A tyrosine in a loop of the target, a bacterial 8-oxo-dGTP diphosphatase, is the landmark of this site. Two helices of a 64-residue minibinder meet over its ring, between a glutamate-rich target helix and a second loop bearing aromatic residues and threonines.

Target sequence: MKENVIIIDPAKSNKSFKACYVGCLVLTAQDKILLQQRPQYFTTYPGYVCEFGGKIEQGEQPIDALGRELKEELGAQVNAEDVVSFGAITEPMSKYSELIYTFFWHDKFATITGCYEGMASYFNNAAQILKLPNITDGLRWLLSQCQSQDLIK

Starting binder: MPDFFTKEYSRPEEVALVRRHYAVHIRKLRRLLRDGGADPEDIRDQIEKIDFFTDMNLEELLAD

The two are predicted to dock like this:
Amino acid sequence: MKENVIIIDPAKSNKSFKACYVGCLVLTAQDKILLQQRPQYFTTYPGYVCEFGGKIEQGEQPIDALGRELKEELGAQVNAEDVVSFGAITEPMSKYSELIYTFFWHDKFATITGCYEGMASYFNNAAQILKLPNITDGLRWLLSQCQSQDLIK
Amino acid sequence: MPDFFTKEYSRPEEVALVRRHYAVHIRKLRRLLRDGGADPEDIRDQIEKIDFFTDMNLEELLAD
């Protein structure tokens, strides 16, 4: 069951969004789910555990924004052929004001060089993540999608 | 550096990676400031990320 996210078809929706983002569930070469933890003192989503991603810049396509953000945040070298797309959602935490293009990426060739945004956290399966007190509705939805396609445990 | 990343780097390589990505964070802030219409919350968020990165990587940023 989706946790109050709304699935959006950007080609058909008349709804205006304040900003558009990409969000990606990352699986490492060692089959660990990699997430970031935001410090408690951050103004936005204090203390939350989140997927990697960021704002889509003007003139940028979602897949290109994903590649740029994962390179900046993880040093990753993303091939589009290794990316699974789940479409776009909006969620209650942004009061449905932000559109998020959602993805999964498995770093099969071990291109990640570090975690340069937030504090890295590693998990063996979705259950370990779902018990955390502060995760976004979007992350919960992403985990469900990845499980349904047998991309993660 | 976590053992989960697949390549072990020498200390000089780790320092170089940290410094490179610090520069990435600074360039992101400069892009936000240049755009004129950037949401102040985005600017604040980027500043907070830079502060966090600095705190976590100070030894590497100060390395000789």
């Amino acid at each position: 069951m989706k946790e109050n996210v709304i699935i959006i078809d950007p080609a058909k929706s008349n709804k205006s969004f304040k900003a558009c983002y990409v969000g990606c569930l990352v699986l490492t070469a060692q089959d660990k789910i990699l997430l970031q933890q935001r410090p408690q003192y951050f103004t936005t989503y204090p203390g939350y555990v989140c997927e990697f991603g960021g704002k889509i810049e003007q003139g940028e396509q979602p897949i290109d924004a994903l590649g740029r953000e994962l390179k900046e945040e993880l040093g990753a070298q993303v091939n589009a052929e290794d990316v699974v797309s789940f479409g776009a959602i909006t969620e209650p935490m942004s009061k449905y004001s932000e559109l998020i293009y959602t993805f999964f990426w498995h770093d099969k060739f071990a291109t990640i060089t570090g975690c340069y945004e937030g504090m890295a956290s590693y998990f063996n399966n979705a259950a370990q993540i779902l018990k955390l007190p502060n995760i976004t509705d979007g992350l919960r939805w992403l985990l469900s999608q990845c499980q349904s396609q047998d991309l993660i445990k | 550096m976590p053992d989960f990343f697949t390549k072990e780097y020498s200390r000089p390589e780790e320092v170089a990676l940290v410094r490179r990505h610090y520069a990435v964070h600074i360039r992101k802030l400069r892009r936000l400031l240049r755009d004129g219409g950037a949401d102040p919350e985005d600017i604040r968020d980027q500043i907070e990320k830079i502060d966090f990165f600095t705190d976590m990587n100070l030894e590497e940023l100060l390395a000789d």

Nothing here is measured in the lab: the structures and the effect of every change are computed. Each mutant is built on, and compared with, the best design so far, called the template. Replacements are always in the binder.

## Mutant 1: F5H+H21Q

The binder's Phe5, in helix 1, rests against target Ile112 and Tyr122. Its His21, in helix 2, hydrogen-bonds to the backbone of target Lys71 and touches Glu72 and the landmark Tyr116. The mutant is predicted to bind more weakly. It has no reliable modelled position, so contacts cannot explain the loss.

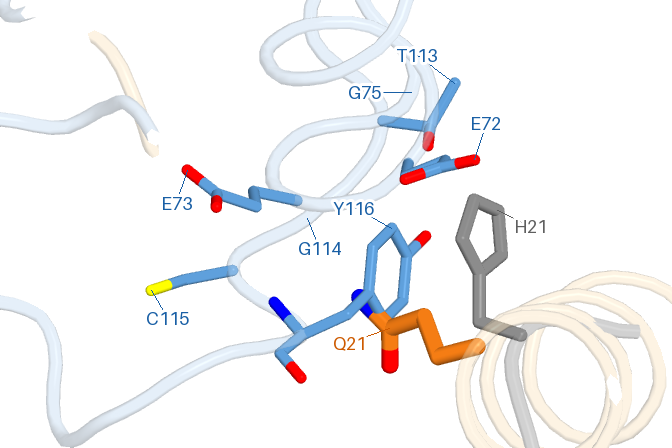
H21Q, laid onto the template's pose near target Glu72 and Tyr116, with the old side chain gray, the new one orange and target residues blue. Only one of the repeated predictions is pictured each time, with dashes for its possible hydrogen bonds; the text counts only contacts that most of the models share.

## Mutant 2: F4Q+H25K

Binder Phe4 leans on target Tyr122, while His25 in helix 2 hydrogen-bonds to the backbone of target Tyr116. Predicted affinity decreases sharply, and no convincing complex forms. A flexible lysine may be unable to reproduce the histidine's bonding geometry, though the two replacements cannot be separated here.

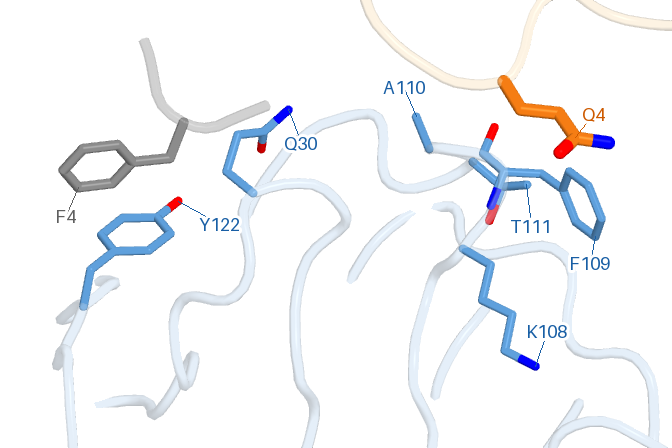
F4Q, laid onto the template's pose near target Gln30 and Tyr122.

## Mutant 3: F4Q+H21Q+V24M

Two earlier replacements are joined by one at Val24, which sits in helix 2 against target Glu72. This combination ranks far worse. Its placement is uncertain; altering contacts on two helices at once may unsettle the fit.

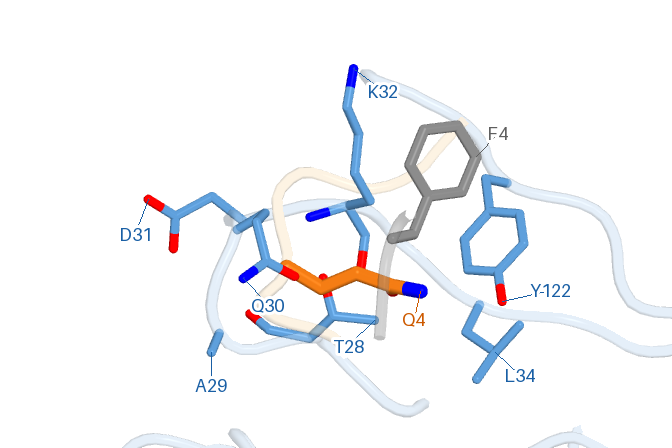
F4Q, overlaid on the template's pose beside target Gln30, Lys32 and Tyr122.

## Mutant 4: L17I+R31D+E48Q+F53I

In helix 2, Leu17 grazes target Thr113 and Tyr116, and Arg31 forms a salt bridge with target Glu57. In helix 3, Glu48 hydrogen-bonds to target Thr43, and Phe53 lies against target Tyr116. The calculation strongly disfavors the mutant and cannot place it with confidence. Plausibly, aspartate repels Glu57, and branched isoleucine covers the tyrosine poorly.

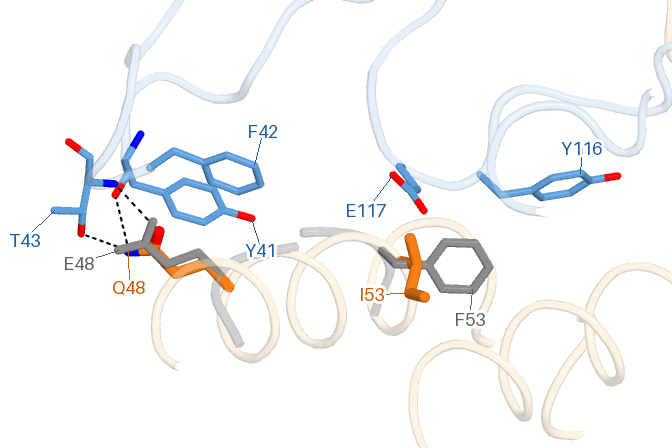
E48Q and F53I, with target Phe42, Thr43 and Tyr116.

## Mutant 5: M1S+K28R+R31E+D51E

Binder Lys28 pairs with target Glu69 and Glu72, a helical turn away from binder Arg31 and its salt bridge. Met1 and Asp51 have no lasting target contact. The predicted effect is strongly negative, with no dependable pose. Reversing a charge opposite target Glu57 is a likely contributor.

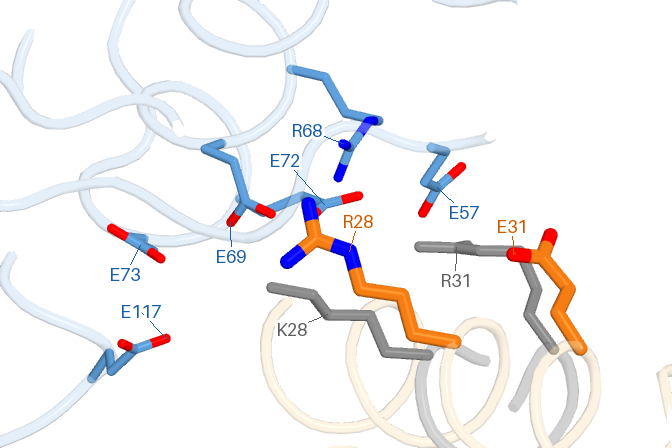
K28R and R31E, laid onto the template's pose near target Glu57, Glu69 and Glu72.

## Mutant 6: M1Y+P2G+F5M

At the binder's N-terminus, Met1 is free, Pro2 brushes target Tyr122, and Phe5 contacts that ring and target Ile112. The mutant ranks worse, and its position is unresolved. Losing a ring at position 5, or loosening the backbone with glycine, could be responsible.

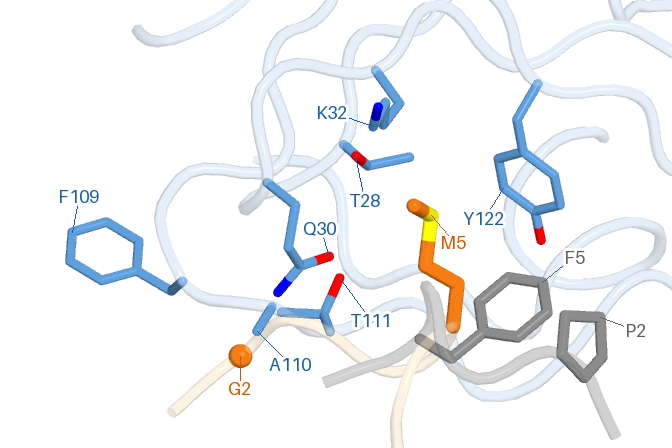
F5M and P2G, overlaid on the template's pose near target Gln30 and Tyr122.

## Mutant 7: F4Q+H21Q

Glutamines replace the binder rings that meet target Tyr122 and Tyr116. Predicted affinity decreases. Gln4 only skims target Gly114, while Gln21 still reaches target Tyr116 but lacks the backbone hydrogen bond. Those thinner contacts may explain the loss. It is milder than in mutant 3, suggesting that V24M is a burden in this particular combination.

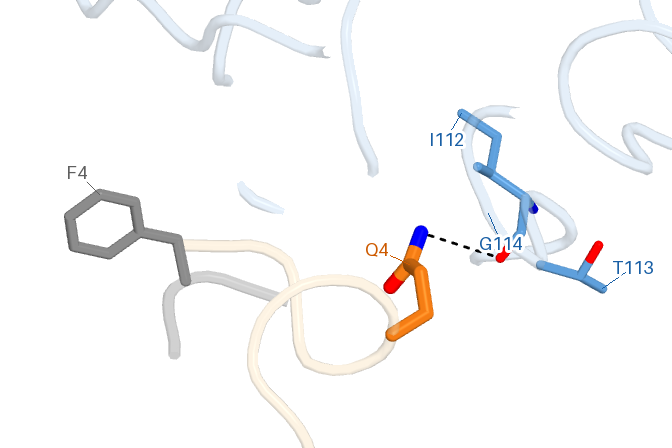
F4Q near target Ile112, Thr113 and Gly114, with the old binder laid onto the new pose.

## Mutant 8: L17G+R31H+F53Y+M56H

Binder Arg31 and Phe53 engage target Glu57 and Tyr116 respectively; Leu17 touches the target lightly, and Met56 has no steady partner. The mutant is disfavored by the calculation. The binder shifts, with Tyr53 still on target Tyr116 and His31 scarcely reaching Glu57. Binder Arg27 takes over the salt bridge but sits near target Arg68, where repulsion may offset the gain.

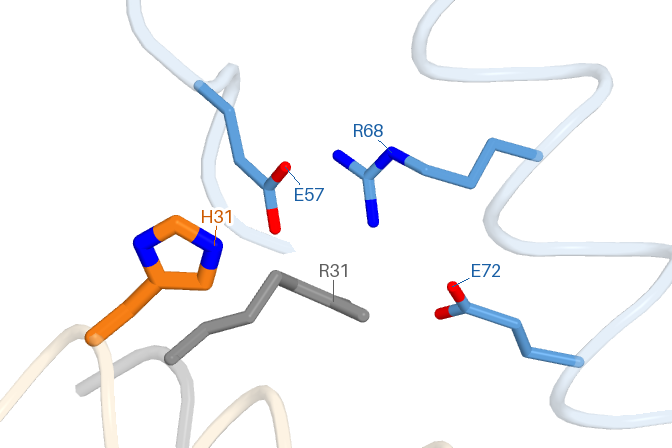
R31H, with target Glu57, Arg68 and Glu72.

## Mutant 9: F4Q+T6K+V15I+V24M

Binder Phe4 and Val24 rest on target Tyr122 and Glu72. Thr6 just reaches target Gln30, and Val15 makes no stable contact. This mutant is predicted to bind more tightly and becomes the template.

Met24 stays against target Glu72, Gln4 and Lys6 make only glancing contacts, and Ile15 remains unengaged. Binder Asp45 trades a salt bridge with target Arg38 for a hydrogen bond to Thr44. None of this clearly explains the gain. F4Q and V24M also appear in mutant 3, so the accompanying replacements seem to matter.

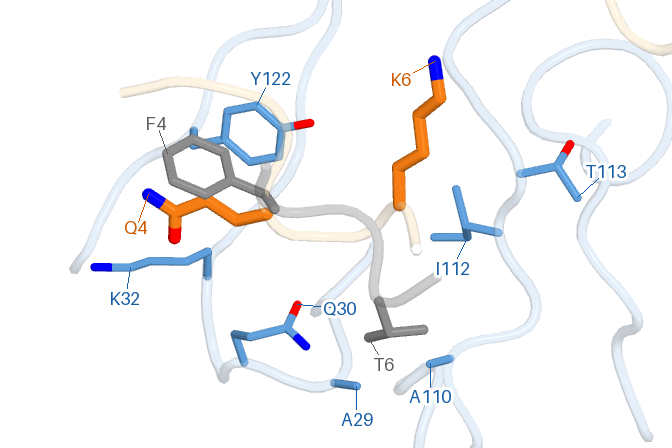
F4Q and T6K, with target Gln30, Ile112, Thr113 and Tyr122.

## Mutant 10: L17F+H21V+D45G+F53W

In the new template, Leu17 contacts target Thr113, His21 and Phe53 both meet target Tyr116, and Asp45 bonds to target Thr44. Predicted affinity decreases steeply, leaving no trustworthy pose. Larger rings may crowd the tyrosine's loop, and glycine may destabilize helix 3.

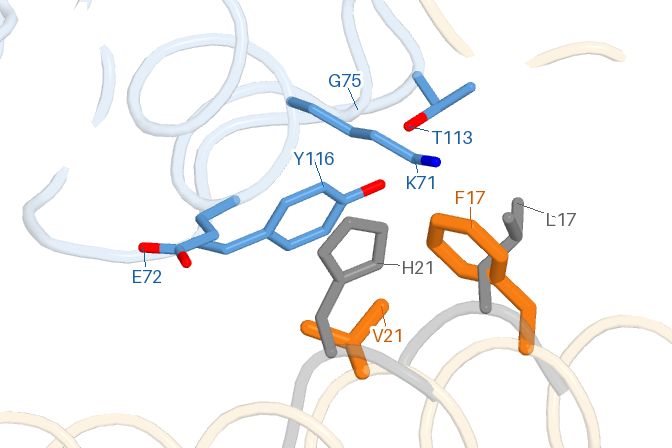
H21V and L17F, with target Glu72, Thr113 and Tyr116.

## Mutant 11: D3E+Y9H+E41K+E48R

Binder Glu48 lies against target Phe42 and hydrogen-bonds to both the backbone and side chain of Thr43. Binder Tyr9 rests on target Thr113, while Asp3 and Glu41 hardly touch the target. The predicted effect is negative.

Arg48 moves to target Tyr41, His9 bonds to the backbone of target Thr113, and Lys41 meets target Thr44. These contacts probably fail to repay the loss at Thr43, since arginine's side chain cannot accept hydrogen bonds as a carboxylate does.

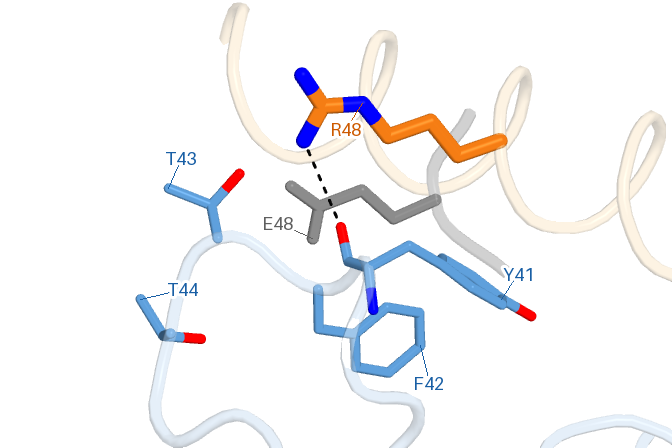
E48R, with target Tyr41, Phe42, Thr43 and Thr44.

## Mutant 12: R44L+K49R+D55Y

Along helix 3, Arg44 touches target Thr43, Lys49 lies on target Phe42 and pairs with Glu117, and Asp55 grazes target Tyr41. The mutant ranks far worse.

Leu44 keeps its predecessor's contact, while Tyr55 finds no partner. Arg49 retains the salt bridge and adds hydrogen bonds to target Gln36 and the Glu117 backbone, but lies close to target Arg38. That repulsion may contribute, although the contacts hardly account for so large a loss.

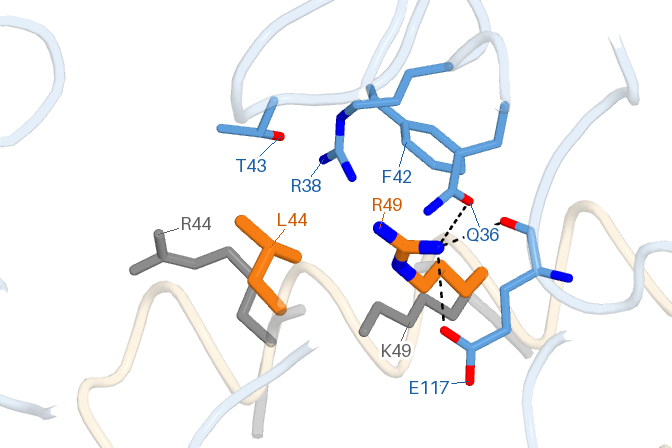
K49R and R44L, with target Gln36, Arg38, Thr43 and Glu117.

## Mutant 13: K28E+R31N+E41N+E48V

Binder Lys28 and Arg31 pair with the target's glutamates, Glu41 brushes target Lys18, and Glu48 holds target Thr43. The result is predicted to bind much more weakly and has no settled position. Glu28 would face like charges, and valine's side chain cannot hydrogen-bond, so both patches probably suffer.

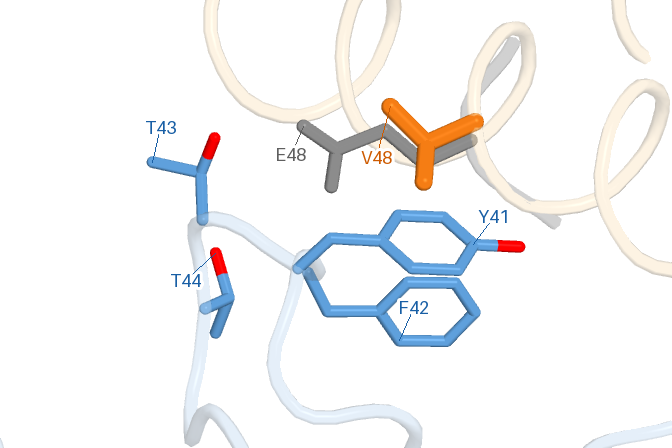
E48V, laid onto the template's pose near target Phe42 and Thr43.

## Mutant 14: F5H+L17T

In this template, Phe5 nestles among target Thr28, Leu34, Ile112, Gly114 and Tyr122, and Leu17 sits on target Thr113. Predicted affinity increases, and both replacements are carried forward.

His5 keeps those neighbors and adds a hydrogen bond to Tyr122, while Thr17 preserves the Thr113 contact. Binder Lys6 and Lys7 settle against target Thr113 and Ala110. A polar ring may suit this partly polar pocket, though mutant 1 shows that F5H does not guarantee a gain.

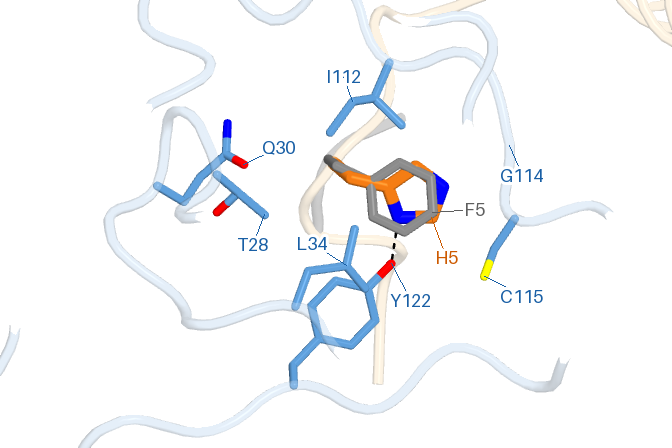
F5H, with target Thr28, Leu34, Ile112 and Tyr122.

## Mutant 15: H21Q+H25K

Binder His21 now touches target Gly75 and Tyr116, and His25 contacts and hydrogen-bonds to target Glu117. The pair is strongly disfavored by the calculation, which yields no reliable complex. Lysine looks like a natural partner for glutamate, but shape may matter more than charge here.

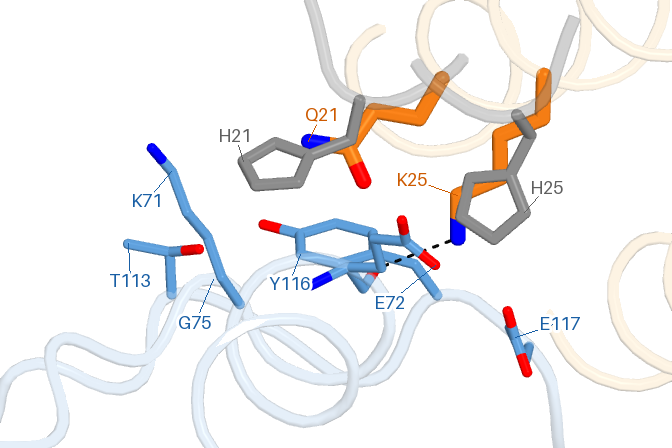
H21Q and H25K, with target Glu72, Tyr116 and Glu117.

## Mutant 16: D3T+H21Q+M56N

Binder Asp3 skims target Tyr122, His21 lies against target Gly75 and Tyr116, and Met56 now meets target Met119. The mutant ranks better and becomes the template.

Gln21 stays on Tyr116 and hydrogen-bonds to the backbone of target Lys71 and Glu72, while binder His25 gains contact with Glu72. Thr3 and Asn56 touch the target only lightly. The new bonds are a plausible source of the gain, but H21Q is not tested alone, and it makes no such bonds in mutant 7.

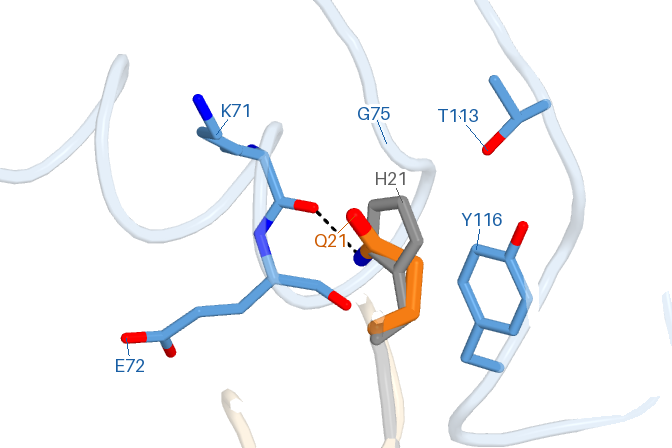
H21Q, with target Lys71, Glu72 and Tyr116.

## Mutant 17: Y9L+H25K

Binder Tyr9 covers target Thr113, and His25 fits against target Glu72 and Glu117, bonding to the latter. The predicted effect is large and negative. No credible pose emerges, and suspicion again falls on losing the histidine ring, although Y9L may add to the cost.

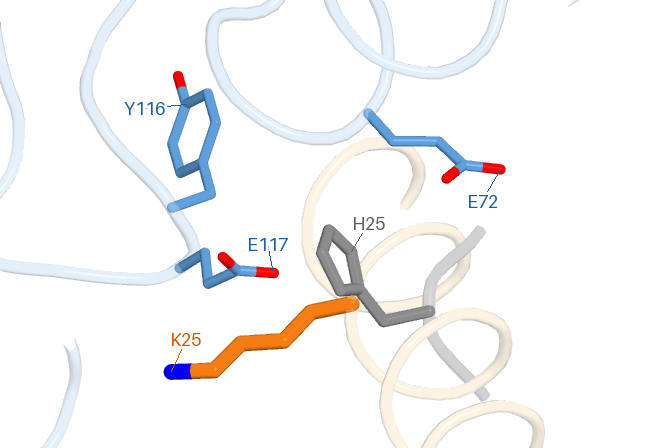
H25K, with target Glu72, Tyr116 and Glu117.

## Mutant 18: H25K+D45Q+F53L

Binder His25, beside the same glutamates, changes along with Asp45, now only brushing target Thr44, and Phe53, which rests on target Tyr116. The mutant is predicted to bind far more weakly and cannot be placed reliably. Removing two rings probably strips support from the tyrosine's loop.

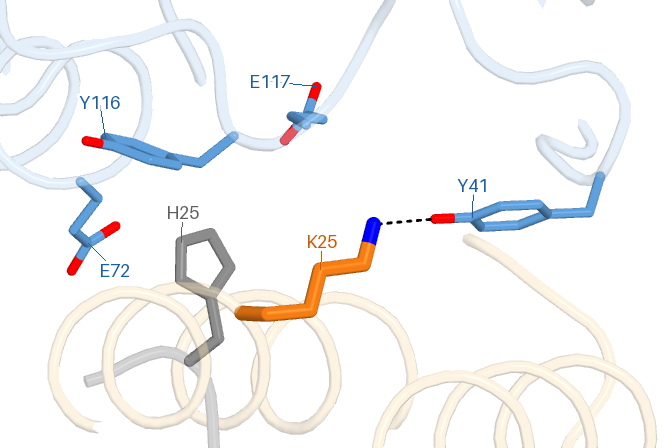
H25K, with target Tyr41, Glu72, Tyr116 and Glu117.

## What the target wants

The best design is mutant 16, which ranks far better than the start and has a confidently predicted interface. It carries D3T+F4Q+F5H+T6K+V15I+L17T+H21Q+V24M+M56N.

Final binder: MPTQHKKEYSRPEEIATVRRQYAMHIRKLRRLLRDGGADPEDIRDQIEKIDFFTDNNLEELLAD

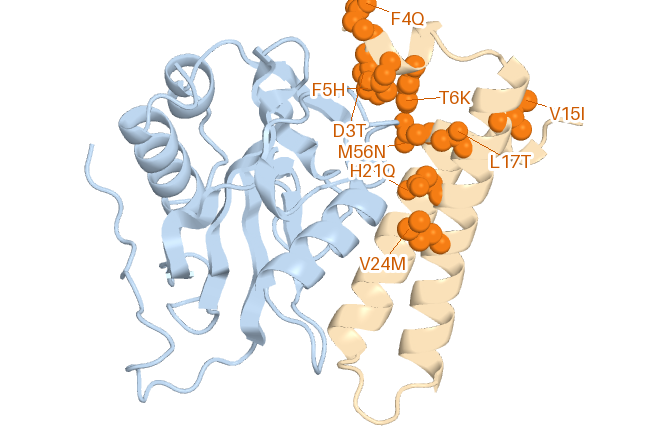
The whole final complex, with the target pale blue, the binder pale orange and side chains that differ from the start as orange spheres.

Every mutant combines replacements, so preferences at single positions are inferences. At the center, the predictions favor binder rings around the target's tyrosine loop: His25 against Glu72 and Glu117, and Phe53 on Tyr116. Binder Phe52, never varied, spans target Pro39, Phe42 and Tyr116 through Met119.

Around this core they favor matched polar partners. Binder Lys28 and Arg31 supply positive charge to target Glu69, Glu72 and Glu57. Binder Lys49 and Asp42 pair with target Glu117 and Lys55, and binder Glu48 accepts hydrogen bonds from target Thr43.

The room for predicted improvement lies mainly in helix 1 and the first part of helix 2. In suitable combinations, the calculation favors binder His5 on target Ile112, binder Lys6 and Thr17 joining Tyr9 around target Thr113, and binder Gln21 and Met24 offering an amide and a flexible nonpolar chain to target Lys71 and Glu72.

The predictions disfavor every combination that puts lysine at binder position 25, removes the positive charge at 31, or replaces Lys28, Glu48, Lys49 or Phe53, even with a similar residue. They favor keeping those shapes and charges while tuning the polar contacts around them.